# Side-chain swaps in a minibinder against a tetracycline repressor-like domain protein

The target was a tetracycline repressor-like C-terminal domain-containing protein from Actinomycetes. Its binding site combined hydrophobic side chains on beta strands with charged and polar groups on the strands and adjoining loops.

Target sequence: MTFPEVSTELRQSLERHRFSLRPQPDARPGEEIVGVVLEDGGETFHAGRVDHHLGLWSAFAVVRNTGLFRLDEMGRHESFEDAVLDVLMSFTYVE

Starting minibinder, 83 residues: SKELFKKLLKEAKRNFRQFENLLSGSVTIEAGAFLFDLDGNVLMQLYAASENDIDKLISEIKSEATSDTIYIVLDKDYNIIDH

In silico complex, binder last:
């Protein structure tokens, strides 16, 4: 349960903004799934996930605050870091 | 076709489980709705954290559906409640 390294700049940004990257269980063979999670004030909020399959990272962000969670695919990237950034730039907060 | 629907149902359950894994038990998800194109790609995923929002969930996914899409709505036990 590992995932690619991120640049020092992204790692510092994630830490500063209280985001963490969490490998998710139950991935299929040849698949990796990493959650993008915000920890704020003792609460956990889920920004989205990135899924690696067939050489591409798909970025999925939790969007819209209409009383439902909506999970949208924002893009597909060769770079893990770019997929994580896509999630971070796209998610919306729902309480 | 029947084979396509079985594939999409399996994919819907997989996505539901992965969304639950993302939440790590912080919120219980009462239902999930999934919209697919005819090639089997997921176009939209909606999730309700309250039973009171399930009708809204169904209405929303149906409003996005076209003749070129298939939708599936599952409850928390992965039973089909609309399609």
């Amino acid at each position: 349960m590992t995932f690619p390294e991120v640049s020092t700049e992204l790692r510092q940004s994630l830490e500063r903004h209280r985001f963490s990257l969490r490998p998710q269980p139950d991935a299929r063979p040849g698949e990796e799934i990493v959650g993008v999670v915000l920890e704020d004030g003792g609460e956990t909020f889920h920004a989205g996930r990135v899924d690696h399959h067939l050489g591409l990272w798909s970025a999925f962000a939790v969007v819209r605050n209409t009383g439902l969670f909506r999970l949208d695919e924002m893009g597909r990237h060769e770079s893990f870091e770019d997929a994580v950034l896509d999630v971070l730039m796209s998610f919306t907060y729902v309480e | 076709s029947k084979e396509l629907f079985k594939k999409l149902l399996k994919e819907a359950k997989r996505n539901f489980r992965q969304f639950e894994n993302l939440l790590s038990g912080s919120v219980t998800i009462e239902a999930g709705a999934f919209l697919f194109d005819l090639d089997g790609n997921v176009l939209m995923q909606l999730y309700a954290a309250s039973e009171n929002d399930i009708d809204k969930l169904i209405s929303e996914i149906k409003s996005e559906a076209t003749s070129d899409t298939i939708y599936i709505v599952l409850d928390k036990d992965y039973n089909i409640i609309d399609h």

The binder's first helix ran from a polar region around target Q24, D26 and R28 to target H46, F69 and L71. Its second strand paired with the backbone of target F69 and L71, and its second helix rested on target L68.

All structures and binding outcomes described here were computed predictions, not measurements. Each mutant was compared with the parent sequence, meaning the best design up to that point, and every swap was in the binder.

## S24->K/Q45->R

This pair was predicted to improve binding. On the second strand, R45 kept glutamine's backbone hydrogen bond and packing with target L71 and also reached target F60, despite lying near the positive target R49. In the loop, S24 had grazed target H46, while K24 made no lasting contact. The added packing may have outweighed the charge repulsion. Both swaps entered the parent sequence.

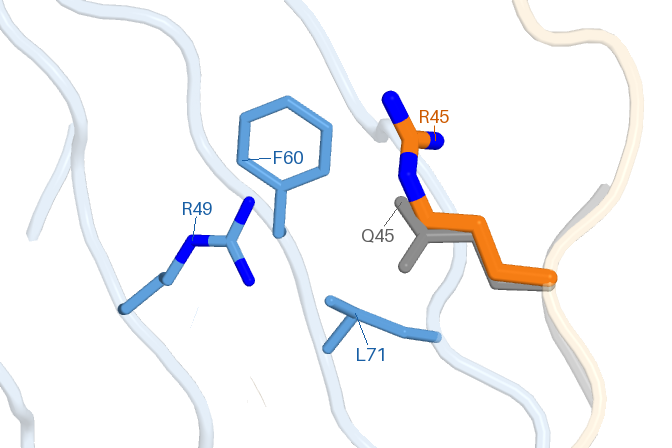
Q45->R with target R49, F60 and L71, showing the old side chain in gray, the new one in orange and target residues in blue. Throughout, dashed lines are the polar contacts of just the one model drawn; only those that persist from model to model count as bonds in the text.

## R45->Q

Predicted binding was reduced by this reversion. Glutamine held on to target L71 but lost target F60, and hydrogen bonds regained by binder N15 and Q18 did not make up the difference. Because binder K24 stayed in place, this mutant isolated the benefit of arginine, which was retained.

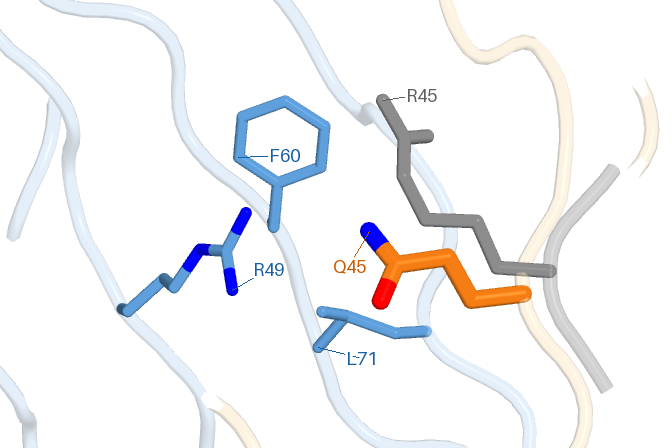
R45->Q beside target R49, F60 and L71.

## R45->E

Glutamate was predicted to be harmful. It replaced the like-charge pairing with a salt bridge to target R49, but lost the contact with target F60. As with glutamine, binder F19 also came away from target L71. Packing seemed to matter more here than matching charges, and R45 stayed.

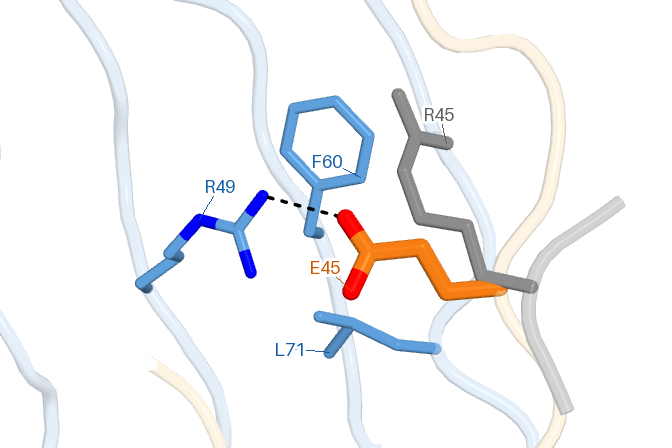
R45->E beside target R49, F60 and L71.

## Y47->F/N79->K

Together these swaps were predicted to impair binding, and neither was kept. F47 preserved tyrosine's backbone hydrogen bond to target F69, while binder loop position 79 had no stable target contact before or after. The contacts did not explain the decline.

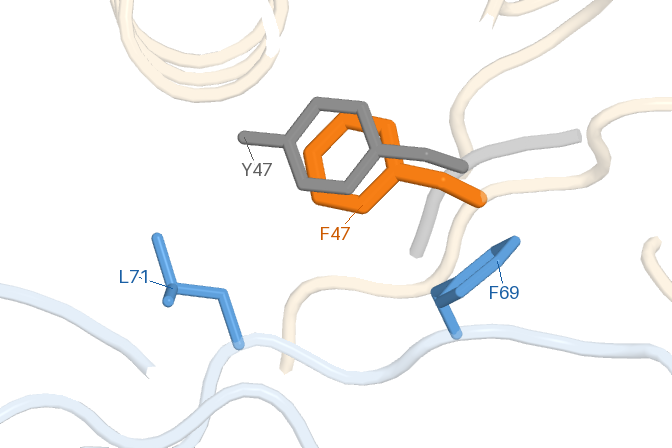
Y47->F with target F69 and L71.

## L22->M/L46->K

Predicted binding was reduced, so both leucines stayed. In the first helix, M22 met target H46 and G48 as leucine had, and on the second strand K46 still lay against target R70. Placing lysine beside arginine may have been unfavorable, or flexible methionine may have fitted less well; the pair could not distinguish these explanations.

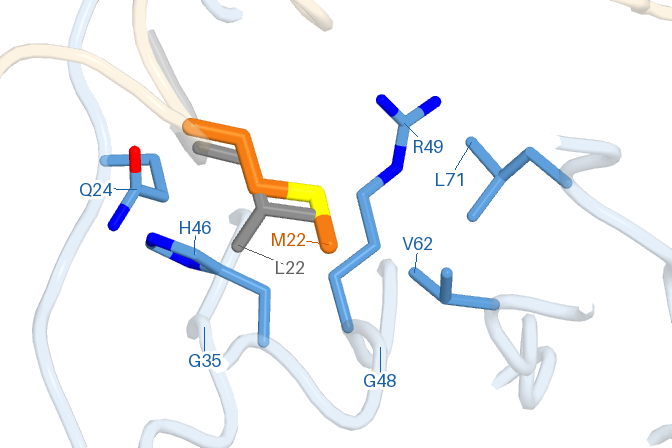
L22->M among target Q24, G35, H46, G48, R49, V62 and L71.

## A48->L

This swap was predicted to be very harmful and was discarded. Alanine on the second strand had only brushed target L68, yet with leucine the binder could not be placed reliably on the target. There may have been no room for a larger side chain, either at the interface or within the binder's fold.

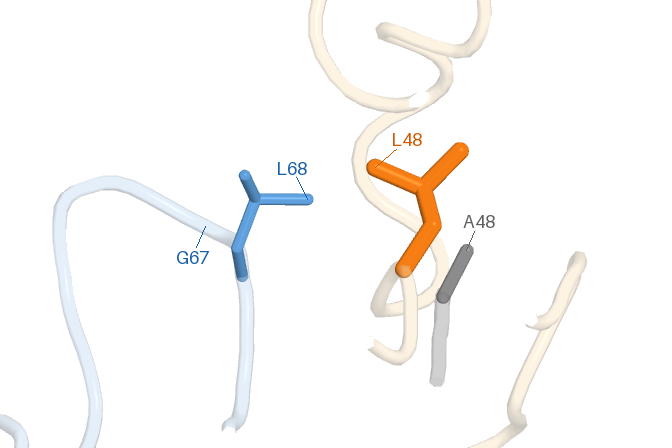
A48->L near target G67 and L68.

## L23->M

Methionine was predicted to be helpful. At the end of the first helix, leucine had rested on target H46, whereas methionine touched both target H46 and F69. Its longer, unbranched chain and polarizable sulfur probably suited the space between the two rings. M23 joined the parent sequence.

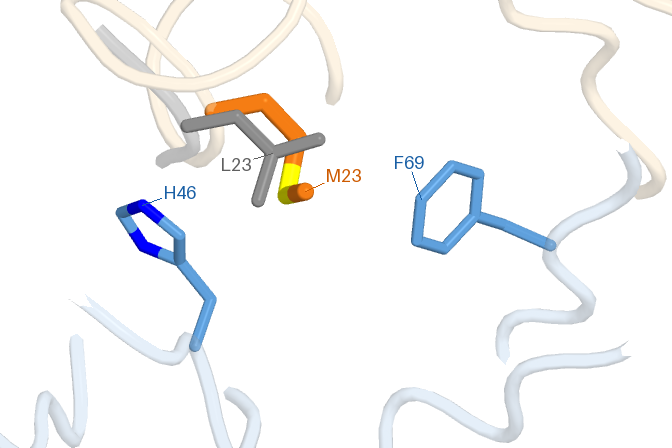
L23->M with target H46 and F69.

## F19->V

Predicted binding was sharply reduced. From the first helix, phenylalanine had covered target V62, F69 and L71, but valine reached only F69. Binder Q18 also lost its packing against target I33. Valine was apparently too small to fill this hydrophobic patch, and F19 was retained.

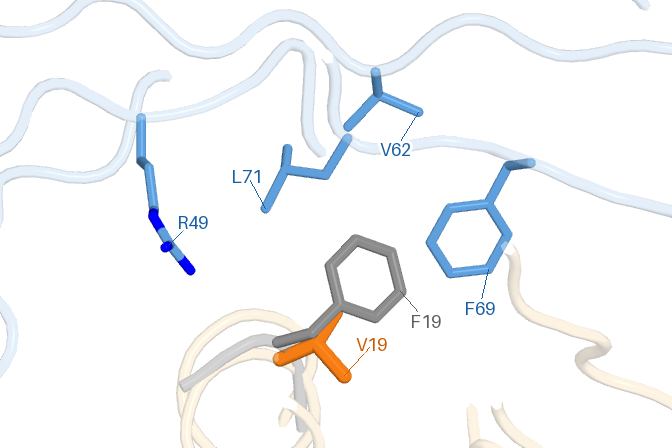
F19->V with target R49, V62, F69 and L71.

## F19->Y/K56->V

This mutant was predicted to impair binding severely and was dropped. Y19 only skimmed target V62 and F69 and lost L71, while V56 in the second helix kept lysine's contact with target L68. A hydroxyl poorly accommodated in the hydrophobic patch was a plausible cause, although the valine could have contributed.

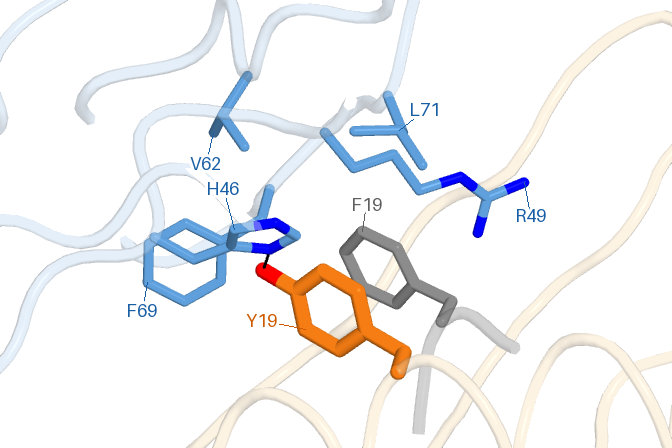
F19->Y with target H46, R49, V62, F69 and L71.

## N21->Y

Predicted binding was improved. Asparagine in the first helix had touched target P25 and hydrogen-bonded to its backbone and to target D26. Tyrosine gave up those bonds and lay against target Q24 and P25. Aromatic rings often pack well on proline, which may have been worth more than hydrogen bonds competing with water. Y21 was carried forward.

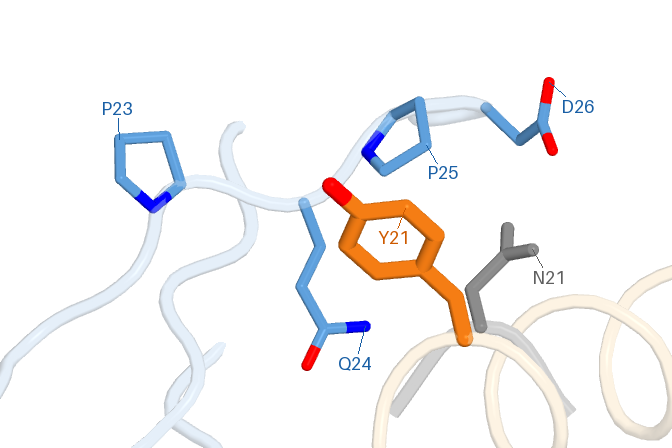
N21->Y alongside target P23, Q24, P25 and D26.

## Y47->L

Leucine was predicted to be strongly harmful, so Y47 stayed. The backbone hydrogen bond to target F69 survived, and no lost contact accounted for the result. Tyrosine may have supported the binder's strand or fold, an idea also compatible with the decline of the earlier mutant containing F47.

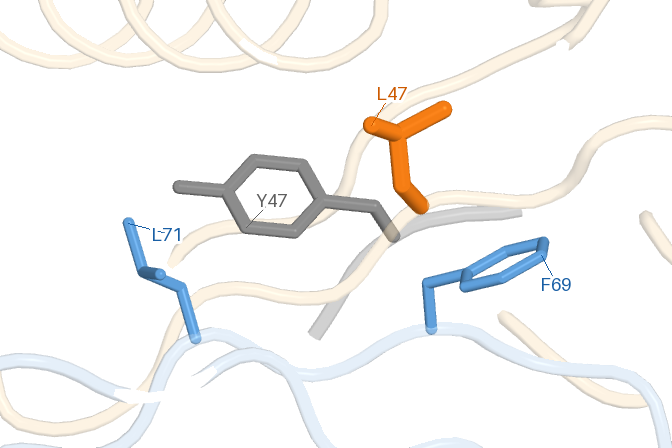
Y47->L with target F69 and L71.

## N15->Y/Y21->S

These first-helix swaps greatly reduced predicted binding, and neither was adopted. N15 had lightly touched target R49, whereas Y15 found no consistent partner. S21 gave up tyrosine's packing on target Q24 and P25 for glancing contacts with target Q24 and D26. That loss fitted the earlier benefit of Y21, though its share of the decline was not isolated.

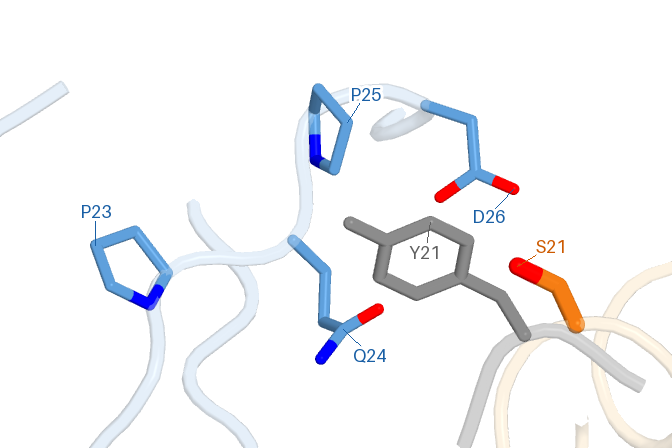
Y21->S alongside target P23, Q24, P25 and D26.

## N15->Q/D39->E

The pair was predicted to be helpful. Glutamine, one methylene longer than asparagine, turned a marginal contact with target R49 into a hydrogen bond. Nearby binder Q18 released that arginine and bonded to target Q24 and the backbone of target P25. Binder loop position 39 had no persistent target contact with either residue, making Q15 the likelier, though unproven, contributor. Both swaps entered the parent sequence.

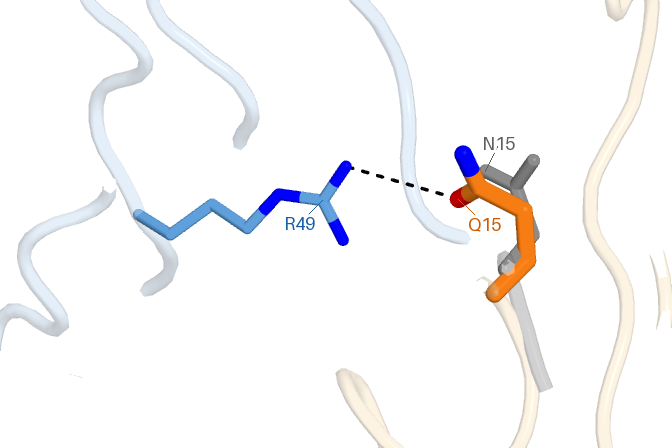
N15->Q with target R49.

## Q18->W/L57->Y

These swaps were predicted to impair binding greatly and were rejected. In the first helix, Q18 had hydrogen-bonded to target Q24 and P25 and leaned on target I33; in the second, L57 had contacted target L68. The mutant yielded no dependable bound arrangement. Tryptophan may have disrupted the polar network, but either bulky ring could have caused crowding.

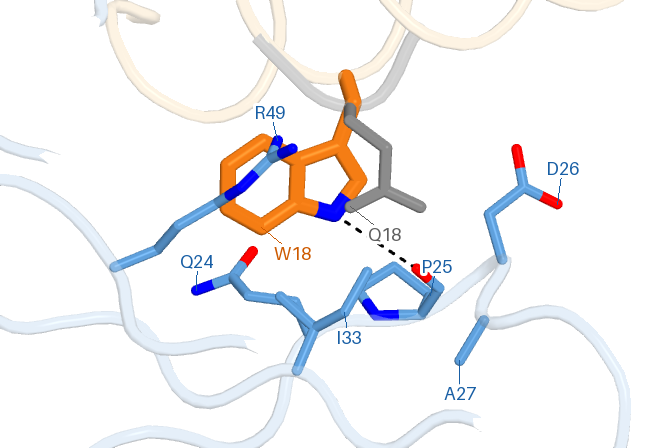
Q18->W among target Q24, P25, D26, A27, I33 and R49.

## R17->L/L22->I

Predicted binding was much reduced, and the parent sequence stood. L17 lost arginine's salt bridge to target D26. I22 kept the backbone hydrogen bond to target H46, but its packing moved from target G48 to H46 and R49. Binder Q18 also lost its bonds to target Q24, suggesting that the missing charge, the beta-branched isoleucine or both had unsettled the first helix.

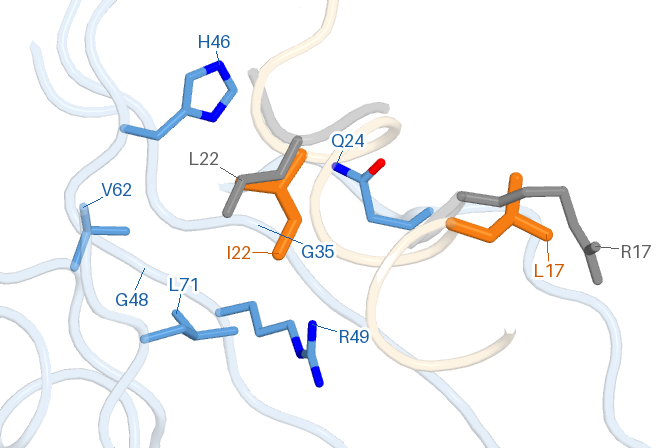
R17->L/L22->I with target Q24, G35, H46, G48, R49, V62 and L71.

## R14->P

Proline was predicted to be harmless, leaving binding about unchanged. It kept arginine's packing on target R28 but lost the salt bridge to target E31 and the hydrogen bond to the target D26 backbone; binder Q15 and Q18 also lost hydrogen bonds. Relief of repulsion with target R28, which gained a salt bridge from binder E11, may have offset these losses and proline's usual cost in a helix. With no clear gain, R14 was kept.

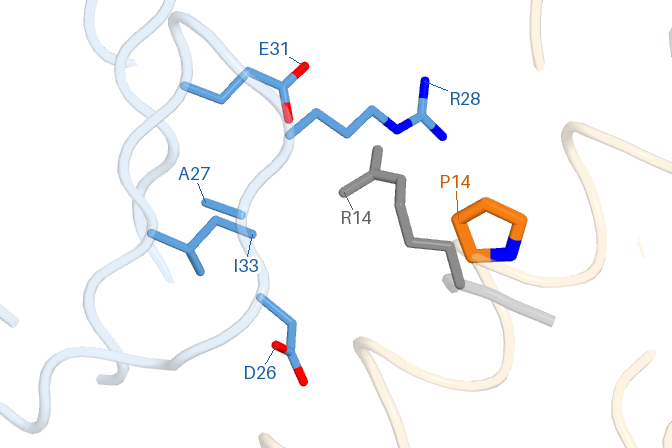
R14->P with target D26, A27, R28, E31 and I33.

## The resulting design and what the predictions favored

The best design carried N15->Q/N21->Y/L23->M/S24->K/D39->E/Q45->R. Its predicted binding was greatly improved over the start, and its interface was modelled with confidence.

Final sequence: SKELFKKLLKEAKRQFRQFEYLMKGSVTIEAGAFLFDLEGNVLMRLYAASENDIDKLISEIKSEATSDTIYIVLDKDYNIIDH

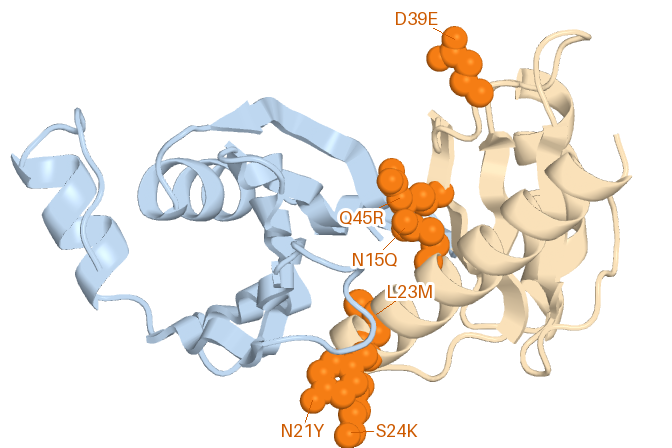
The whole final complex, with the target in pale blue, the binder in pale orange and side chains that differ from the start as orange spheres.

The predictions favored a first helix with closely fitted packing groups: phenylalanine at binder position 19 against target F69 and L71, methionine at 23 spanning target H46 and F69, and tyrosine at 21 against target Q24 and P25. Binder Q15, R17 and Q18 supplied polar partners for target R49, D26 and Q24, respectively, while binder L22 covered target G48 and binder K56 and L57 covered target L68. Those six positions were changed only in double mutants, so their individual preferences were less certain.

On the strand pairing with target F69 and L71, the predictions favored a long arginine at binder position 45 that reached target F60, tyrosine at 47 and a small alanine at 48. Binder position 14 was more forgiving, despite its several contacts. The predictions argued against shrinking binder F19, putting leucine at 47 or 48, or trading the reach of R45 for a salt bridge. With less certainty, they also disfavored a hydroxyl on the ring at 19, a bulky aromatic at 18 and loss of the positive charge at 17.